# Redesigning a nanobody against a conjugal transfer protein

The target was a TrbM/KikA/MpfK family conjugal transfer protein from Paraburkholderia.

Target sequence, possibly a single domain: MKKVIATLVIAASGFVIDTSAHASDACETIICLAGLLQGSGGGSECDSAVAEYFDIVPTRHGHPDLSAMPKQRLAFLNQCSSDVGTWKTDINNAYGQTY

Starting nanobody, numbered sequentially rather than by an antibody scheme: QVQLQESGGGLVQPGGSLRLSCAASGSISDKNYLGWYRQAPGKQREPVAISISEDDAIYAEPVKGRFTISRDNAQNKVYLQMNSLKPEDTAVYYCWLFDSRSGSESWGQGTQVTVSS

Modelled complex:
């Protein structure tokens, strides 16, 4: 799926869905969050990539939707087409409902 | 476009060690993630170790504690020290570079590592 998709502005958070840019950002996010899981901070170069994942906080009636949140976060990680082993699943199991 | 060239692969007995080197054709800095992927016959290419910066690295679980990635930005090189090698480590090892500013990737041609009696 081309996803939800190219250049949709979904919230005032500055979240932008652009297929080509997000494919690149998703791979960087996976690398940075895998580092976080392993206790490697990644430094300031990882700040925006990490924020992009954690800024995915769907809401329902003004509250975080804990059912939708890990699904949308995993969909974002799946935009990375590189084979990153188990890191997508590891990240989303650890952080998928953290906001 | 940065070009990457690996060296240091070869045949080694289980329990042995190898050191892979990768030379980059252009300048590298802490704006570049640098690392190693590997591909065993009949399998998909998988990450092995990634240097996020000169001070931070991540490792795939099967190699954690046995492999160490390092980089020398001044010499445009990245290295993989591979200790306690197992037959399961047999693969073509590819150097990989990601430019965090542009989102672009570069891949080396690969170097064969074979761990066998």
């Amino acid at each position: 799926m081309k996803k939800v998709i190219a250049t949709l502005v979904i919230a005032a958070s500055g979240f932008v869905i652009d297929t080509s840019a997000h494919a690149s950002d998703a791979c960087e996010t996976i690398i940075c969050l895998a580092g976080l899981l392993q206790g490697s901070g990644g430094g300031s170069e990882c700040d925006s990539a990490v924020a992009e994942y954690f800024d995915i906080v769907p809401t329902r009636h003004g509250h975080p939707d804990l059912s939708a949140m890990p699904k949308q976060r995993l969909a974002f990680l799946n935009q990375c087409s590189s084979d990153v082993g188990t890191w997508k699943t590891d990240i989303n199991n650890a952080y998928g409902q953290t906001y | 476009q940065v070009q990457l060239q690996e060296s240091g692969g070869g045949l080694v007995q289980p329990g042995g060690s190898l050191r892979l080197s990768c030379a980059a054709s252009g300048s590298i800095s802490d704006k570049n993630y640098l690392g190693w992927y590997r591909q065993a016959p009949g399998k998909q290419r998988e990450p092995v170790a990634i240097s996020i910066s000169e001070d931070d690295a991540i490792y795939a679980e099967p190699v954690k504690g046995r492999f160490t990635i390092s980089r020398d930005n001044a010499q445009n090189k990245v290295y993989l020290q591979m200790n306690s090698l197992k037959p399961e480590d047999t693969a073509v090892y590819y150097c990989w570079l990601f430019d965090s500013r542009s989102g672009s990737e570069s891949w080396g041609q690969g170097t064969q590592v074979t761990v066998s009696s």

All structures and changes in binding came from computation, not measurement.

## 1. S100R

The binder's Ser100, in CDR3, only grazed target Glu28. The calculation was indifferent to arginine here, so the starting design stayed. Arg100 formed salt bridges with target Glu28 and Glu45, but burying charges costs hydration, which may have offset the attraction.

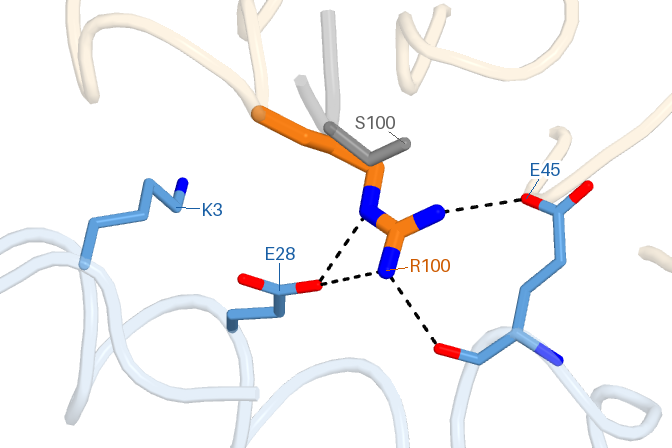
S100R near target Glu28 and Glu45, with the old side chain gray, the new one orange and target residues blue. Throughout, dashed lines are the polar contacts of just the one model drawn; the text counts only contacts that most of the models share.

## 2. D30E and E105R

Asp30 in CDR1 brushed target Glu45, and Glu105 in CDR3 brushed target Ser82. This mutant was disfavored and set aside. It could not be placed reliably on the target, leaving the cause unclear.

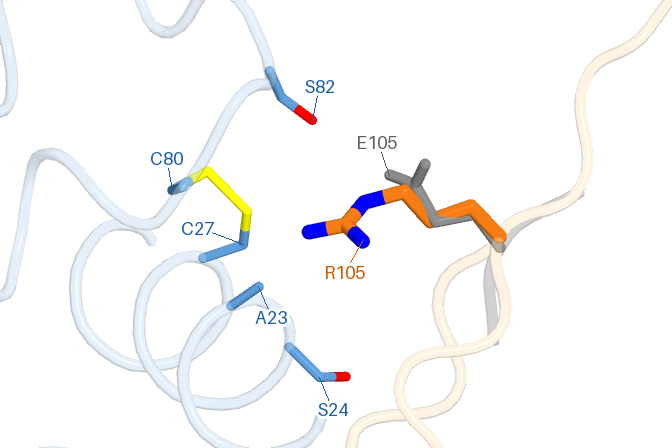
E105R overlaid on the earlier design's pose, near target Ser24, Cys27 and Ser82.

## 3. D56G, S100K and G103N

Asp56 in CDR2 rested against target Gly42, while Ser100 and Gly103 skimmed target Glu28 and Ser24, respectively. The calculation showed no real preference, and the replacements were dropped. Gly56 made little contact, Lys100 paired with target Glu45, and Asn103 hydrogen-bonded to target Asp25. Gains and losses may have cancelled.

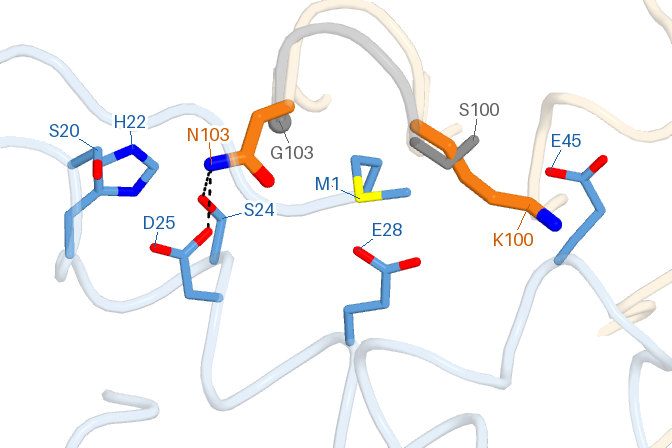
G103N and S100K near target Ser24, Asp25, Glu28 and Glu45.

## 4. S53T, F98Y and S100R

The binder's Ser53 had no steady partner, Phe98 lay against target Glu28, and Ser100 just reached that same glutamate. Favored by the calculation, this mutant became the best design so far. Arg100 again bridged target Glu28 and Glu45, while Thr53 and Tyr98 made only light contact. Since S100R alone had been neutral, the gain apparently required at least one companion replacement.

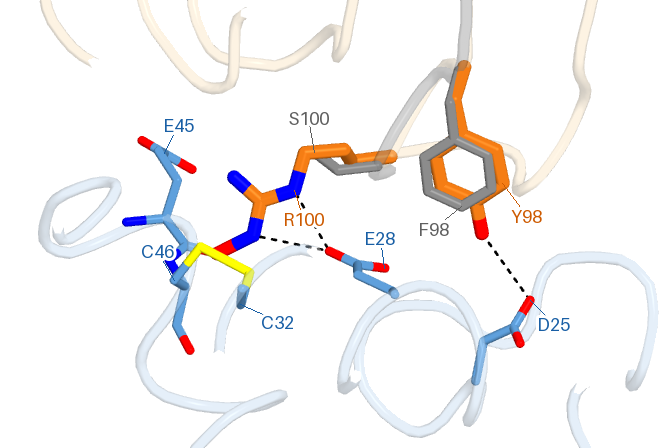
S100R and F98Y near target Glu28 and Glu45, with the old binder overlaid on the new pose.

## 5. I58D

Ile58 in CDR2 nestled among target Ile31, Ala34, Gly35, Gln38 and Trp87. The calculation strongly disfavored aspartate, and isoleucine stayed. No dependable pose emerged, plausibly because this largely nonpolar patch could not compensate a carboxylate for lost water.

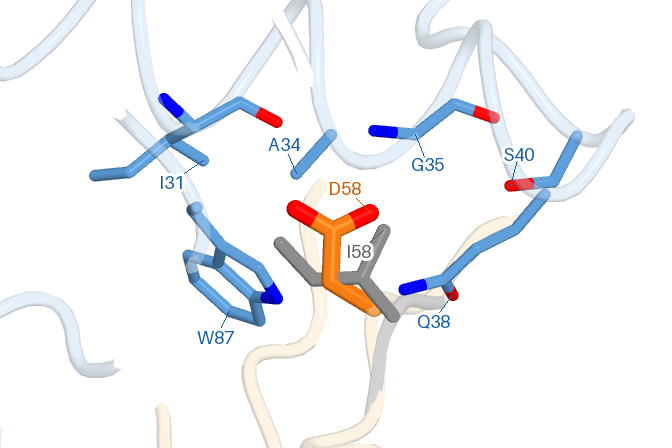
I58D beside target Ile31, Ala34, Gln38 and Trp87.

## 6. I50V

Ile50 in CDR2 touched target Ile31 and Trp87. Valine was neither favored nor disfavored, and was not kept. It held on to target Trp87 but lost Ile31, while the binder's Tyr37 gained contact with target Asp83. One methyl group seemed dispensable here.

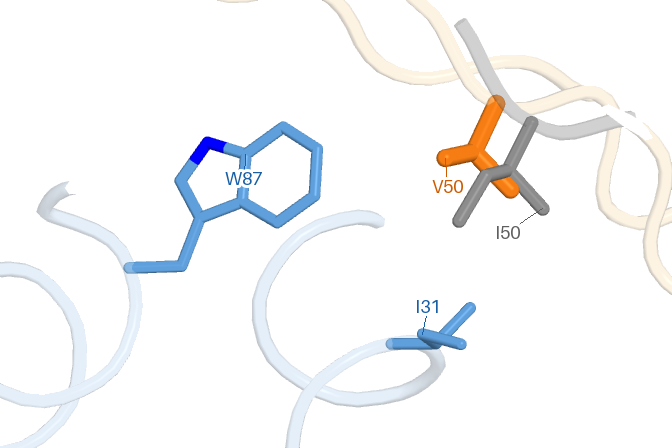
I50V next to target Ile31 and Trp87.

## 7. I58S

This replacement put a small polar residue where the binder's Ile58 met the patch around target Ile31 and Trp87. It was disfavored by the calculation and discarded. Ser58 hydrogen-bonded to the target backbone at Ile31 and Gly35 and still touched Ala34 and Trp87. Those bonds probably could not make up for isoleucine's nonpolar bulk.

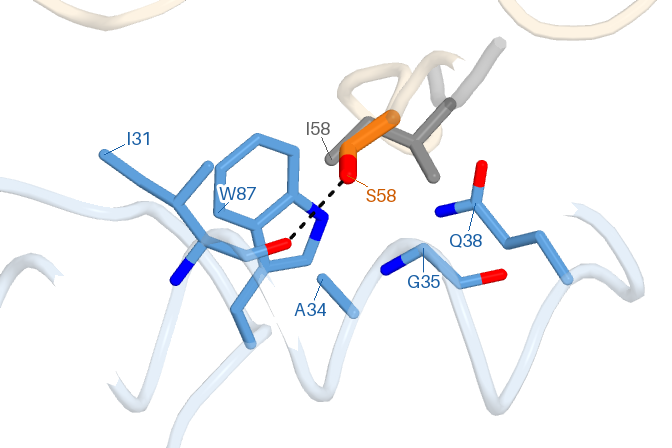
I58S among target Ile31, Ala34, Gly35 and Trp87.

## 8. D56S

The binder's Asp56 leaned on a target loop at Ser40 and Gly42. The calculation favored serine, making this the best design so far. Ser56 hydrogen-bonded to target Ser40 and the backbone of Ser40 and Gly41. A small, neutral polar side chain may have suited this loop. Glycine had also removed the charge in mutant 3, amid other replacements, without a net gain.

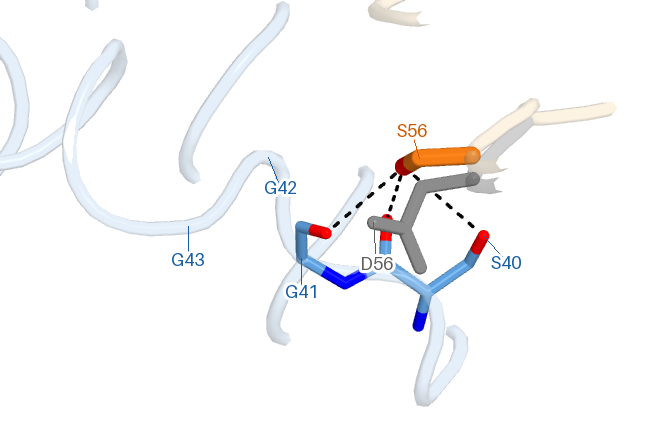
D56S beside target Ser40, Gly41 and Gly42.

## 9. I52T and Y59I

In CDR2, Ile52 contacted target Ile31, and the backbone of Tyr59 hydrogen-bonded to target Gln38. The pair was strongly disfavored and dropped. Thr52 bonded to the backbone of target Gly42 instead, Ile59 lost the bond to Gln38, and the binder's Ser56 and Ile58 also lost contacts. Either replacement could have unsettled CDR2.

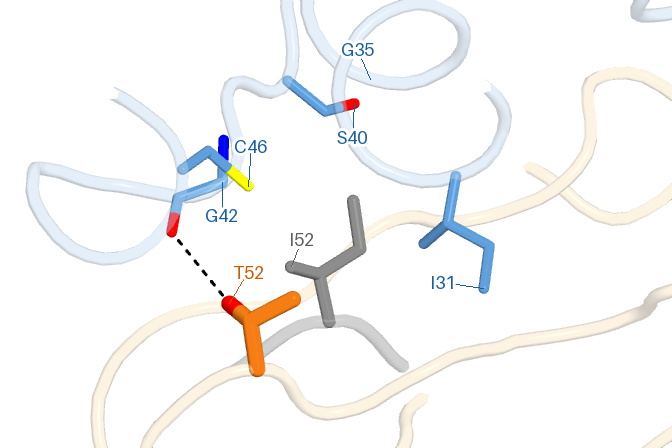
I52T near target Ile31 and Gly42.

## 10. Y33F and D55S

Tyr33 in CDR1 lay across target Glu28 and Ile31, whereas Asp55 in CDR2 had no lasting contact. The calculation strongly favored this mutant, which became the best design so far. Phe33 kept the same partners and Ser55 grazed target Ser40. The binder's Asp30 and Thr53 now met target Glu45, and its Trp96 regained target Ile31. Shedding a hydroxyl beside nonpolar surface may have helped, as may removing negative charge near an acidic site, but neither replacement was tried alone.

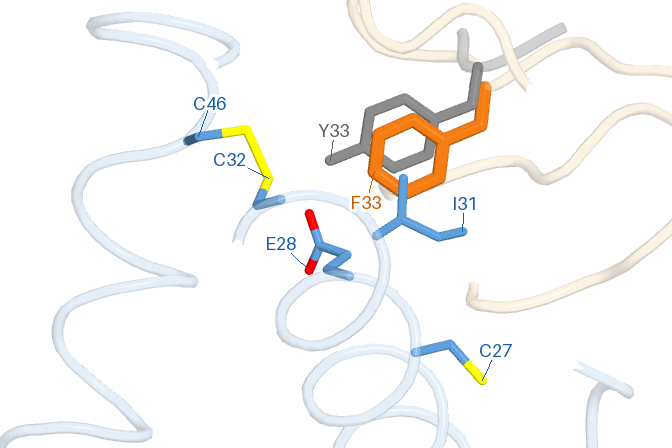
Y33F beside target Glu28 and Ile31.

## 11. F33I, I58W and R100G

The binder's Phe33 covered target Glu28 and Ile31, Ile58 occupied the patch by target Trp87, and Arg100 bridged target Glu28 and Glu45. Heavily disfavored, this mutant went no further. Its pose was uncertain. Losing a ring, crowding the patch and removing salt bridges were all possible causes.

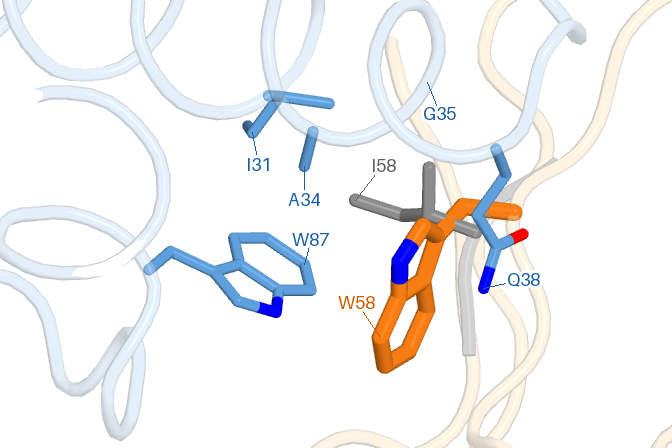
I58W near target Ile31, Ala34, Gln38 and Trp87.

## 12. G103S

Gly103 in CDR3 scarcely reached target Ser24. Serine left the prediction about level, so glycine stayed. Ser103 hydrogen-bonded to target Asp25, as Asn103 had earlier, suggesting that this bond offered little over bonding to water.

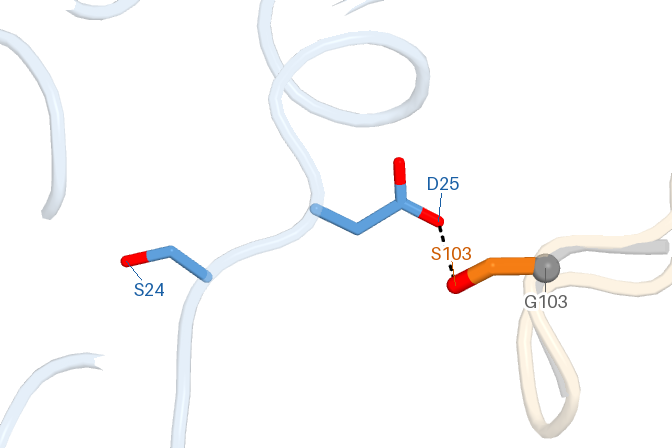
G103S beside target Ser24 and Asp25.

## 13. F33K and Y59T

The binder's Phe33 sat against target Glu28 and Ile31, and its Tyr59 made a backbone bond to target Gln38. The calculation strongly disfavored the pair, and neither was kept. Lys33 formed a salt bridge with target Glu28 but lost Ile31, while Thr59 preserved the backbone bond. The new charge pair apparently could not offset losing one or both rings.

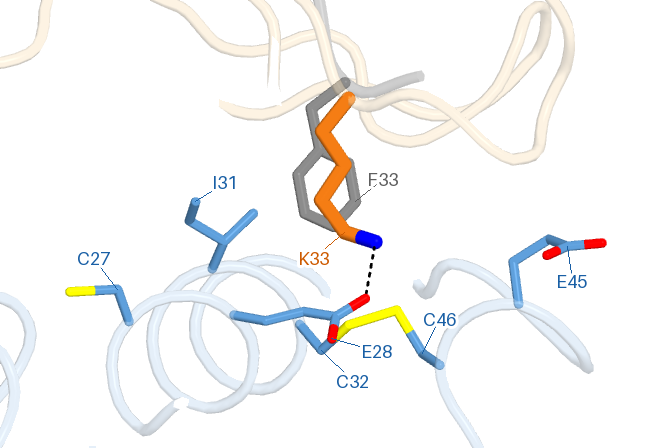
F33K near target Glu28, Ile31 and Glu45.

## 14. F33V and A57L

Here Phe33, over target Glu28 and Ile31, was replaced together with Ala57, whose backbone bonded to target Ser40. This mutant, too, was strongly disfavored and discarded. Leu57 retained the bond, but Val33 hardly reached target Ile31. Lost packing at position 33 was a plausible cause, though leucine may have contributed.

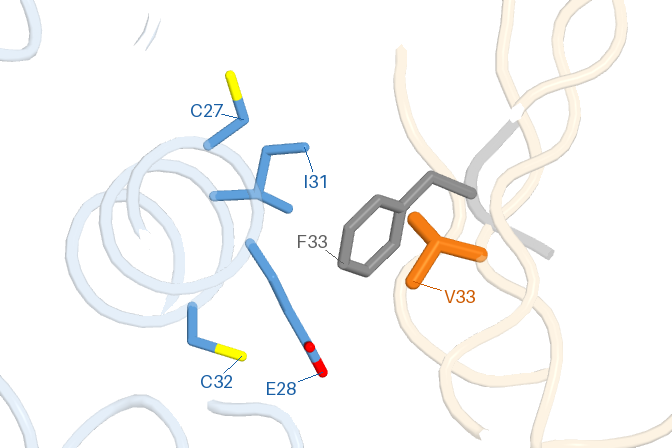
F33V beside target Glu28 and Ile31.

## 15. D30T, K31N and I52F

In CDR1, Asp30 touched target Glu45 and Lys31 formed a salt bridge with it, while Ile52 in CDR2 met target Ile31. The calculation disfavored the trio by a wide margin, and it was dropped. Phe52 spread from target Ile31 to Gly42 and Cys46, yet Asn31 and Arg100 made no salt bridge to target Glu45, and Ser56 lost its bonds to target Ser40. These losses may have outweighed the broader packing.

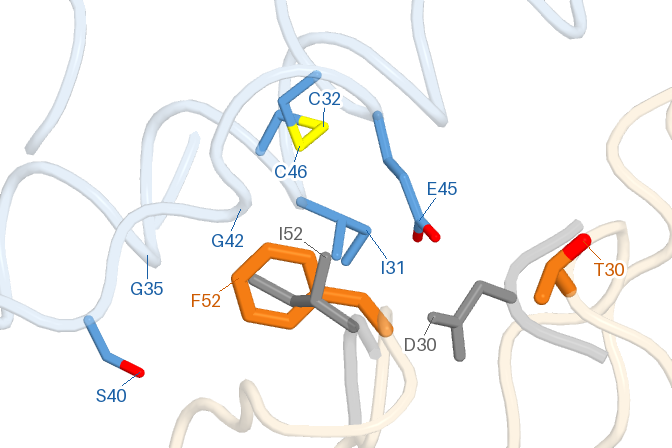
I52F and D30T near target Ile31, Gly42, Glu45 and Cys46.

## 16. I52D, T53Y and Y98S

The binder's Ile52, Thr53 and Tyr98 rested on target Ile31, Glu45 and Cys27, respectively. Their joint replacement was strongly disfavored and not retained. None of the new residues made firm contact, and the binder's Asp30 sat close to the like-charged target Glu45. Both lost packing and repulsion may have counted.

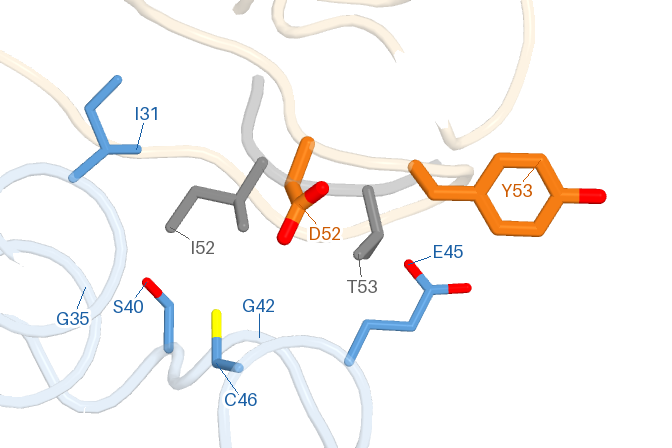
I52D and T53Y near target Ile31, Gly42 and Glu45.

## 17. D30H, K31H and T53Y

The binder's Asp30, Lys31 and Thr53 all converged on target Glu45. Strongly disfavored by the calculation, this mutant was left behind. His30 and Tyr53 still touched that glutamate, but His31 did not. Histidine is mostly uncharged at neutral pH, so the missing salt bridge was one candidate cause. Another was that the binder's Ile52 lost target Ile31.

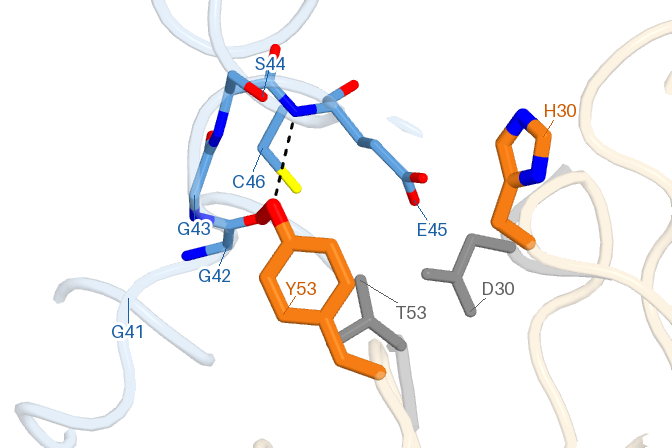
T53Y and D30H near target Gly42 and Glu45.

## 18. S55G

Ser55 in CDR2 lightly brushed target Ser40. The calculation saw little difference with glycine, and serine stayed. Gly55 had no steady contact, and neighboring Ser56 traded its hydrogen bonds for simple packing against target Ser40. Those bonds therefore seemed unlikely to explain the earlier D56S gain by themselves.

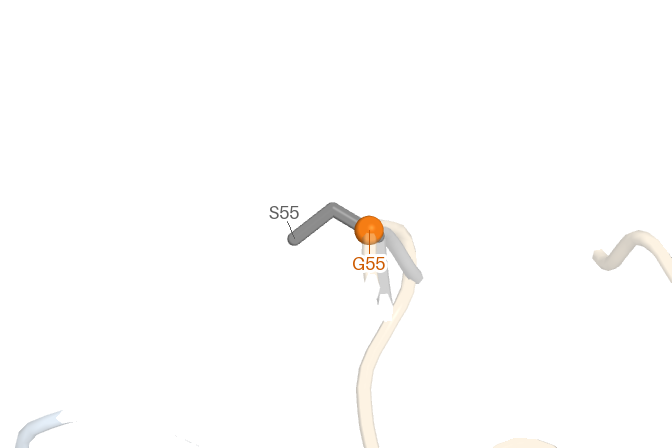
S55G, with no target residue close enough to be drawn.

## The final design and what the predictions favored

The best design overall carried Y33F, S53T, D55S, D56S, F98Y and S100R. The calculation strongly favored it over the start and modelled its interface with confidence.

Final sequence: QVQLQESGGGLVQPGGSLRLSCAASGSISDKNFLGWYRQAPGKQREPVAISITESSAIYAEPVKGRFTISRDNAQNKVYLQMNSLKPEDTAVYYCWLYDRRSGSESWGQGTQVTVSS

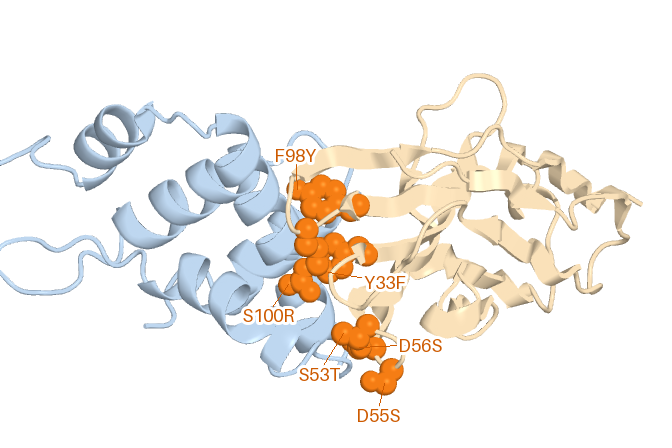
The whole final complex, with the target pale blue, the binder pale orange and side chains that differ from the start as orange spheres.

The predictions favored nonpolar cover for target Ile31 and Trp87: phenylalanine at binder position 33, isoleucine at 52 and 58, and isoleucine or valine at 50, with the binder's Pro47 and Trp96 alongside. Facing the target's Ser40 loop, they favored small, uncharged residues at binder positions 55 and 56, especially serine at 56, next to backbone hydrogen bonds from 57 and 59. The binder's Lys31 and Arg100 supplied positive charge to the patch formed by target Glu28 and Glu45, although arginine alone brought no gain.

The clearest thing to avoid was a small polar or acidic residue at position 58. Mutants that removed the ring at 33, replaced Ile52 or gave up Lys31 were also strongly disfavored, though each carried other replacements. An extra hydrogen bond or salt bridge did not reliably improve predicted binding, particularly when nonpolar contact was lost along the way.